A threonine near the end of a helix, offering both its side chain and its backbone to a partner, marks this site on the bacterial reactive intermediate deaminase TdcF. The binder is a nanobody, numbered sequentially along its chain, not by an antibody scheme. All structures and binding effects here are inferred by computation, not observed.

Target: MKREVVRVEPISTWLERWKAPASVVTCAGNMVFVSGLPPFDPATGEIAAGASIERQSELVMEQLKLCLVTAGASLDSVMKCNVFCTSAKHFATFNAVYARYFPKDPPTRIFVCIPEWTGPFDVEIDCIAMV

Starting nanobody: QVKLEESGGGLVQAGGSLRLSCAASGRTDGRLSMGWFRQTPGKERELVAAIGWRSGSTHYADSVKGRFTISRDNAKSTVYLQMNSLKPEDTAVYYCAAIFWHSPGAYWGPGTQVTVSS

The two are predicted to dock like this:
């Protein structure tokens, strides 16, 4: 099985400007891996630092969906999500947004709080999906 | 090589509709996800809509949800953007984009102008 990198615009361009050493999407066989990404503001391509938790959650979920669509997958084919945040107080707000994308038979998930991380943002999600 | 050609742009009054087409020619078999972007002078291209190669799943920018619909005809290797309830803010050059799984980057069409008059 050959590992392949899938470019997802405009996110791939924004990630390169941010200089993160990561691909947005990789695939092998029928498996799709979507990178955890900061919540980018679609109007500017900058990290949406200072945006509400609801807005950051919406941005990361929309980015996840775009990555899946571009890779030929869909939200229905997501097997696992890993969710990271800066505080447990964000759990209810994030879940309200998240549930809009997975209204039935949600994928397996871990949700964890990290005391510290690299960027000026509060929520990140990655996933594994199948095509 | 993939060649993309947009058509269907033009001048329309606010509240009107247009249907854009993007024909893909050349190597169009397999895993071709497609989308529409738009650009106004002095700004970066913004995503409008995308459609996946396998599932037909779609994605829309918030500014066009409920007004625009992306679709594809695989037999013709063509992607459409139905634009309803057009607003002057929708005025832009619209670009078709395509991504093959094995490609190092996206392929872009030359663009088509859409002008929405008030």
């Amino acid at each position: 099985m050959k590992r392949e990198v899938v470019r997802v615009e405009p996110i791939s361009t924004w990630l390169e400007r941010w200089k993160a050493p990561a691909s947005v999407v990789t695939c092998a066989g029928n498996m799709v891996f979507v990178s955890g990404l900061p919540p980018f503001d679609p109007a500017t391509g900058e990290i949406a630092a200072g945006a509400s938790i609801e807005r950051q959650s919406e941005l990361v979920m929309e980015q996840l969906k775009l990555c899946l669509v571009t890779a030929g997958a869909s939200l229905d084919s997501v097997m696992k999500c890993n969710v990271f945040c800066t505080s447990a107080k964000h759990f209810a707000t994030f879940n309200a947004v998240y549930a809009r994308y997975f209204p039935k038979d949600p994928p397996t998930r871990i949700f964890v709080c990290i005391p510290e991380w690299t960027g000026p943002f509060d929520v990140e999600i990655d996933c594994i999906a199948m095509v | 090589q993939v060649k993309l050609e947009e058509s269907g742009g033009g001048l329309v009054q606010a509240g009107g509709s247009l249907r854009l087409s993007c024909a893909a020619s050349g190597r169009t078999d397999g895993r071709l996800s497609m989308g529409w972007f738009r650009q106004t002078p002095g700004k970066e291209r913004e995503l409008v809509a995308a459609i996946g190669w396998r599932s037909g799943s779609t994605h829309y920018a918030d500014s066009v949800k409920g007004r625009f619909t992306i679709s594809r005809d695989n037999a013709k290797s063509t992607v459409y953007l139905q634009m309803n309830s057009l607003k002057p803010e929708d005025t832009a050059v619209y670009y078709c984009a395509a991504i093959f799984w094995h490609s190092p980057g996206a392929y872009w069409g030359p663009g088509t102008q859409v002008t929405v008059s008030s």

That threonine is the target's Thr70, on a helix that also carries Glu62, Lys65, Leu66, Val69 and Ala71. The nanobody's CDR1 and CDR2 loops meet this helix and the loop after it, while CDR3 reaches the target strand bearing Glu4 and Val6. Each round makes substitutions in the running best and is judged against it.

Problem: How does p.Ser33Asp, in CDR1, fare?

Solution: It ranks far worse. The binder's Ser33 rests against target Thr70 and hydrogen-bonds to its backbone, whereas the aspartate variant cannot be placed reliably. A carboxylate probably cannot replace a hydroxyl as a hydrogen-bond donor, and its charge would be costly to bury.

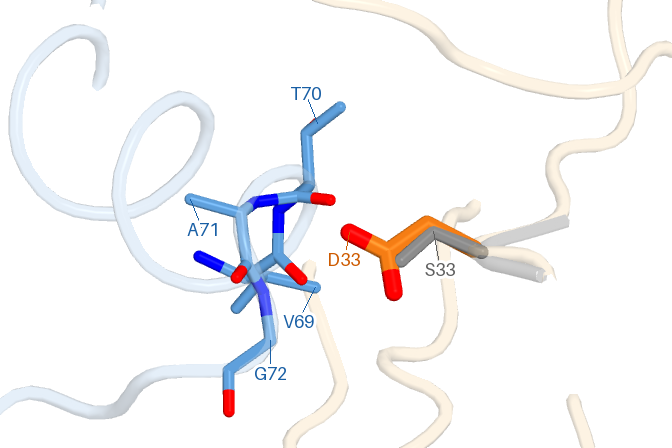
p.Ser33Asp laid onto the earlier pose, with the old side chain gray, the new one orange and target Val69, Thr70, Ala71 and Gly72 blue. In every panel, a dashed line is a polar contact in that particular model; the discussion ignores those that don't recur across predictions.

Problem: What follows from p.Arg54Ile, in CDR2?

Solution: Computed binding drops sharply. The binder's Arg54 lies against target Gly72 and Val131, and with isoleucine no dependable pose emerges. A short, branched side chain may lack the reach or polar tip that suits this spot.

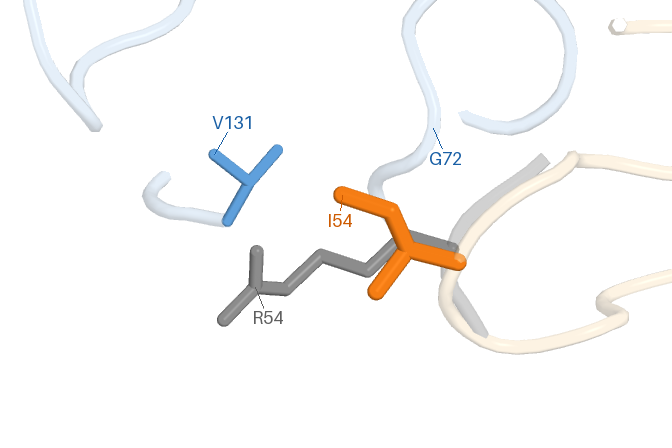
p.Arg54Ile laid onto the earlier pose, near target Gly72 and Val131.

Problem: What does p.Ser57Asp do in CDR2?

Solution: It ranks better and becomes the running best. Serine and aspartate both merely graze target Val69, Ala73 and Ser74, so the contacts do not explain the gain. A longer-range attraction to the target's Lys65 is one possibility.

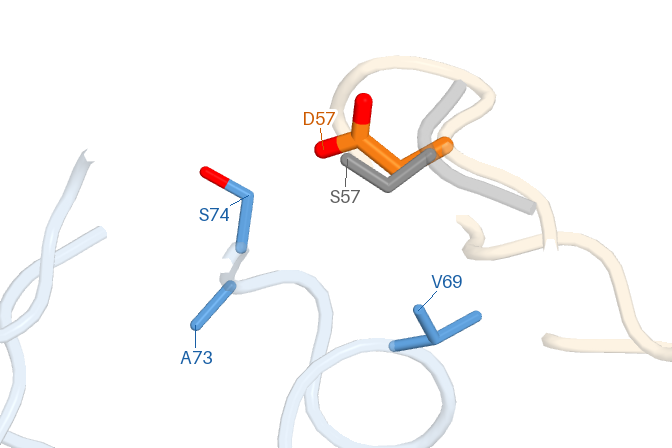
p.Ser57Asp beside target Val69, Ala73 and Ser74.

Problem: How does CDR3 respond to p.Ile99Pro?

Solution: The substitution is computed to be unfavorable and is dropped. The binder's Ile99 sits snugly against target Thr70, which proline only brushes. Binder Leu32 gains contact with target Val6, and binder Asp57 a hydrogen bond to target Ser74, but these apparently cannot offset the thinner cover over Thr70.

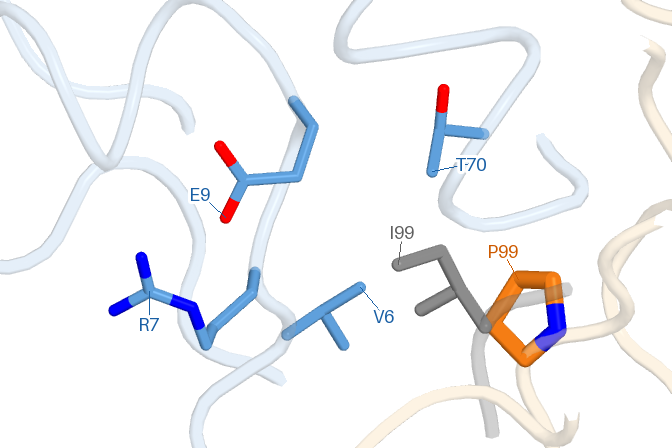
p.Ile99Pro with target Val6, Arg7, Glu9 and Thr70.

Problem: What is the effect of p.Ile51Thr, in CDR2?

Solution: Predicted binding goes down, and the running best stands. Either side chain only skims target Val69, yet binder Ile99 loses its hold on target Thr70. The isoleucine may support the nanobody's loops from within, a job a smaller, polar residue would do less well.

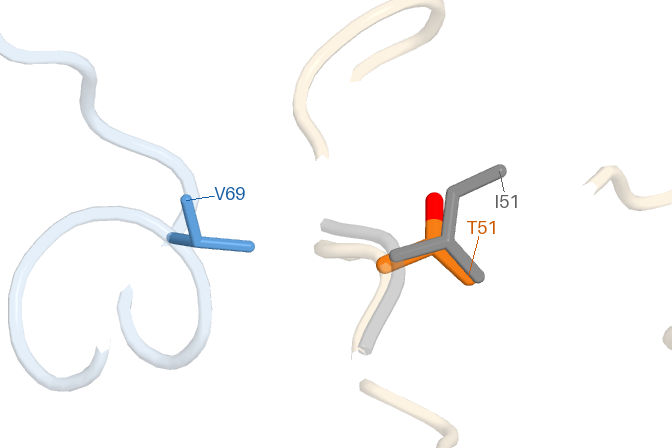
p.Ile51Thr near target Val69.

Problem: How does p.Asp57Glu + p.Ala106Pro, spanning CDR2 and CDR3, compare?

Solution: The pair ranks better, and both substitutions are carried forward. Longer by a methylene, the binder's Glu57 settles against target Val69 and Ser74, which aspartate only grazed. Its Pro106 meets target Glu9, where alanine had no lasting contact. Binder Arg31 and Ser33 also gain hydrogen bonds to the backbone of target Gly29 and Val69, respectively. Added reach and a stiffer CDR3 are both plausible causes, and neither substitution can take the credit alone.

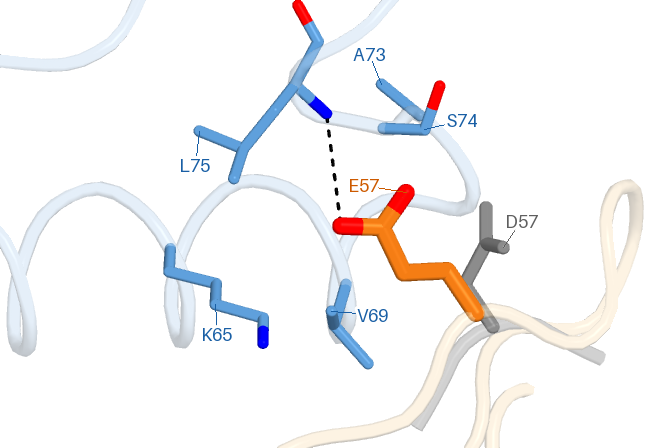
p.Asp57Glu among target Lys65, Val69, Ala73, Ser74 and Leu75.

Problem: What happens with p.Trp101Lys, in CDR3?

Solution: Computed binding goes up, giving a new running best. The binder's Trp101 covers target Val6, Cys27, Val32 and Val131 and hydrogen-bonds to the backbone of Ala71, while lysine just brushes target Glu4. The new hydrogen bonds from binder Arg31 and Ser33 vanish, as does one from Trp53 to the backbone of target Ala71. In exchange, binder Leu32 reaches target Ala71, and binder His59 leans on target Glu62.

So much lost contact makes the gain hard to explain. Perhaps removing the bulky ring lets Leu32 settle, or the positive charge suits the acidic Glu4 nearby.

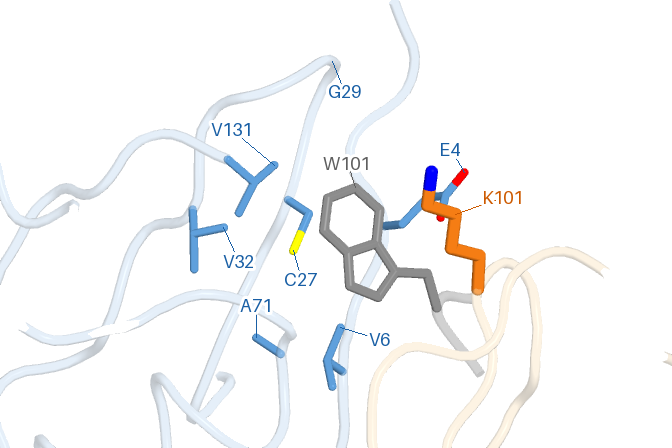
p.Trp101Lys with target Glu4, Val6, Cys27, Val32, Ala71 and Val131.

Problem: Where does p.Thr58Lys + p.Pro106Gly, in CDR2 and CDR3, rank?

Solution: It ranks far below the running best. The backbone of binder Thr58 hydrogen-bonds to target Lys65, whereas Lys58 only skims that residue and Val69. Glycine gives up the proline's by now faint contact with target Glu9. Binder Leu32 also leaves target Ala71, though binder Trp53 and Arg54 regain contact with target Gly72. Repulsion between the lysines or a floppier CDR3 could be responsible, but the two cannot be separated.

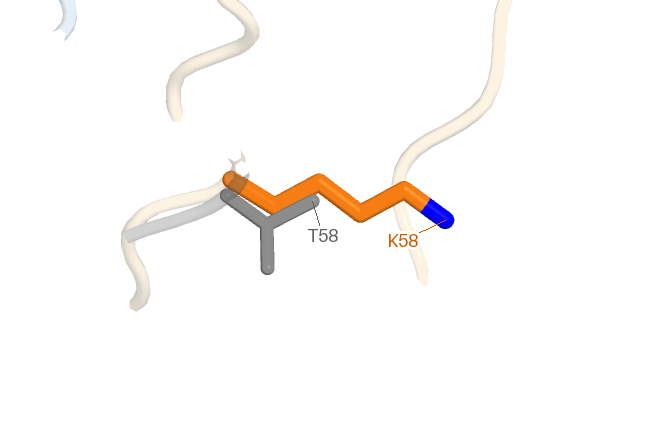
p.Thr58Lys, with no target residue close enough to be drawn.

Problem: What does p.Leu32Gly do in CDR1?

Solution: It is computed to be strongly unfavorable. The binder's Leu32 bridges target Val6 and Ala71, while glycine makes only glancing contact with target Val69, Thr70 and Gly72. Binder Glu57 and His59 gain hydrogen bonds, but these seem poor compensation for an emptied nonpolar patch and a looser loop.

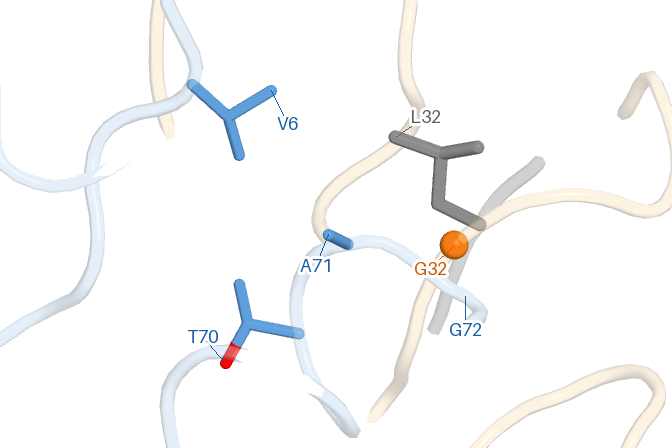
p.Leu32Gly with target Val6, Thr70, Ala71 and Gly72.

Problem: And p.Leu32Ile, at the same position?

Solution: It ranks about level, so leucine stays. Isoleucine keeps the contact with target Ala71 and loses the one with Val6. Similar volume apparently matters more here than touching both.

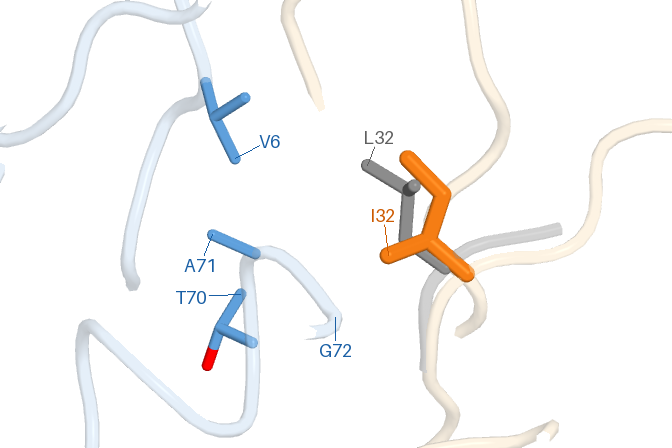
p.Leu32Ile with target Val6, Thr70, Ala71 and Gly72.

Problem: How does p.Leu32Thr compare?

Solution: Predicted binding is essentially unchanged, and the running best stands. Threonine also keeps target Ala71 and loses Val6, but adds a hydrogen bond to the backbone of target Thr70. In CDR3, binder His102 trades its hydrogen bond to target Glu4 for a backbone pairing with target Val5. A modest polar side chain seems acceptable, perhaps because its hydroxyl finds a partner.

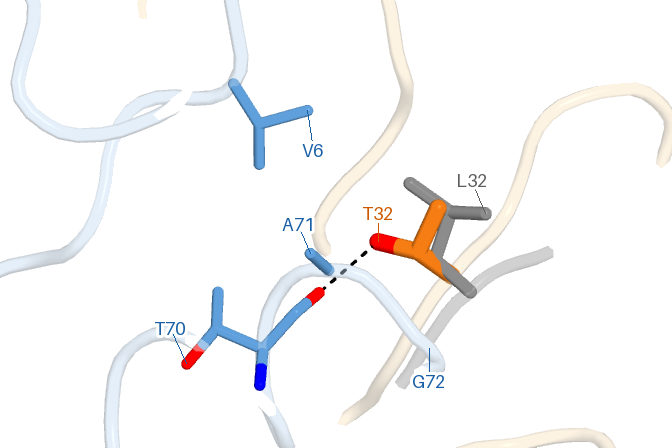
p.Leu32Thr with target Val6, Thr70, Ala71 and Gly72.

Problem: What comes of p.Thr58Asp, in CDR2?

Solution: It is computed to be roughly neutral and is not kept. The hydrogen bond to target Lys65 uses the binder's backbone and survives, while binder Glu57 gains contacts with target Lys65 and the backbone of Leu75. Aspartate forms no salt bridge, which may be why its charge brings no benefit.

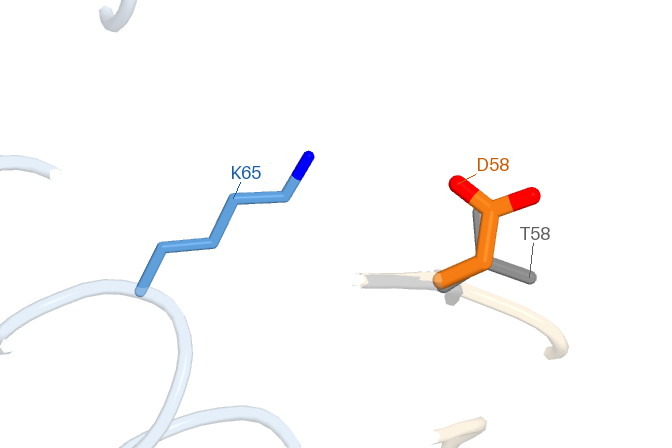
p.Thr58Asp beside target Lys65.

Problem: How does CDR2 take p.Ala50Phe + p.Ile51Pro?

Solution: The pair ranks far worse. Binder Ala50 lightly touches target Leu66 and Val69, and binder Ile51 skims that same valine, but the variant has no trustworthy placement. Phenylalanine may crowd the target helix, or proline may distort the binder's strand. Either could be enough.

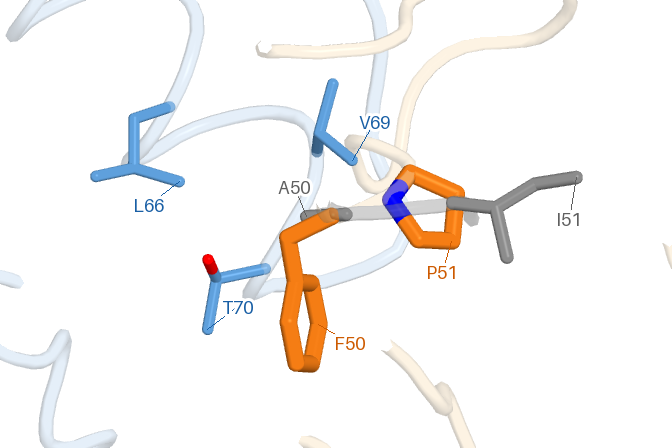
p.Ala50Phe + p.Ile51Pro laid onto the earlier pose, near target Leu66, Val69 and Thr70.

Problem: What is the result of p.Leu32Phe + p.Glu57Ser, in CDR1 and CDR2?

Solution: Computed binding falls steeply, and both are discarded. Like leucine, the binder's Phe32 meets target Val6 and Ala71, while its Ser57 keeps target Ser74 but loses Val69. Serine ranked below aspartate earlier, so position 57 may contribute, though the ring could also fit poorly.

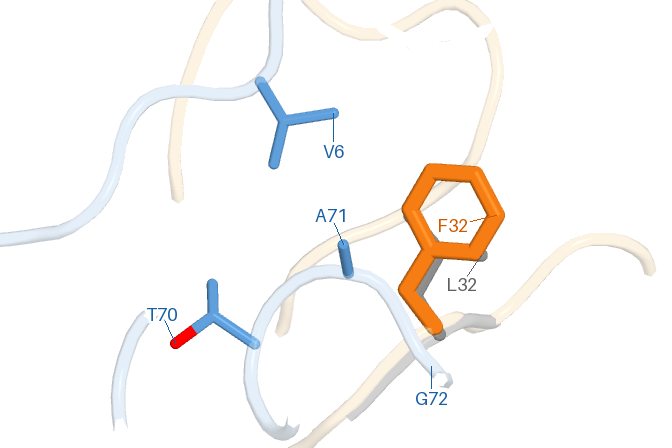
p.Leu32Phe with target Val6, Thr70, Ala71 and Gly72.

Problem: What does p.Leu32Trp do on its own?

Solution: It ranks far worse and is not kept. Tryptophan retains target Val6 and Ala71 and adds Cys27 and Gly72, and binder Glu57 and His59 gain hydrogen bonds, so a shortage of contacts is not the explanation. Taken with the other variants at position 32, this suggests a space suited to a medium side chain and strained by a large ring.

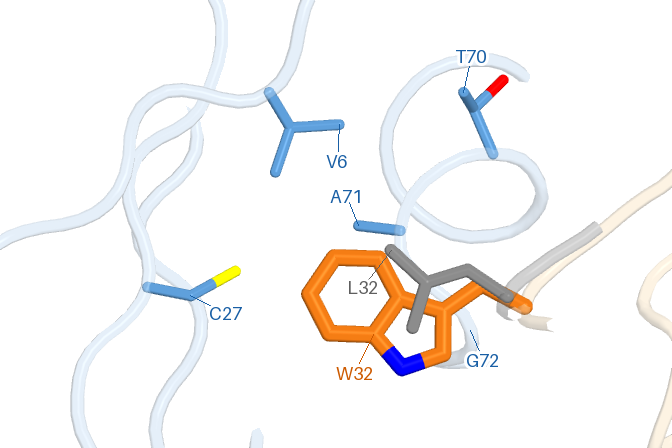
p.Leu32Trp with target Val6, Cys27, Thr70, Ala71 and Gly72.

The overall best comes from the seventh round. It carries p.Ser57Glu + p.Trp101Lys + p.Ala106Pro relative to the start, ranks far better than that design, and has a confidently predicted interface.

Final nanobody: QVKLEESGGGLVQAGGSLRLSCAASGRTDGRLSMGWFRQTPGKERELVAAIGWRSGETHYADSVKGRFTISRDNAKSTVYLQMNSLKPEDTAVYYCAAIFKHSPGPYWGPGTQVTVSS

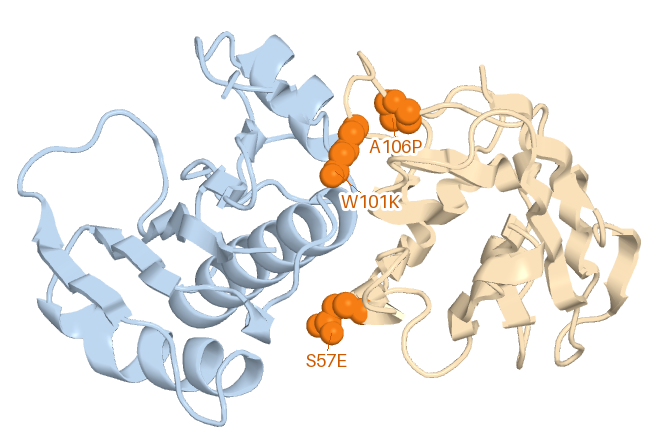
The whole final complex, with the target pale blue, the binder pale orange and the side chains that differ from the start as orange spheres.

The predictions favor a binder that holds target Thr70 with a small hydrogen-bond donor at position 33 and a nonpolar side chain such as isoleucine at 99. Binder position 32 suits a medium residue against target Ala71, with leucine, isoleucine and threonine about equal. They also favor an acidic residue at 57, beside target Val69 and Ser74, lysine over tryptophan at 101, and keeping the binder's Ile51 and Arg54. Proline at 106 is supported only as part of a pair.

Other modelled contacts persist without having been varied. Binder Phe37 meets target Glu9, binder Leu47 and His59 meet target Leu66, and binder His102 meets target Glu4. Salt bridges join the binder's Glu44, Asp62 and Lys65 to the target's Arg17, Arg55 and Glu62, respectively.

The predictions disfavor aspartate at binder position 33, glycine or a large ring at 32, proline at 99, and the pairs Phe50 with Pro51 and Lys58 with Gly106. On this surface, they appear to reward side chains of fitting size over those that simply touch more of the target.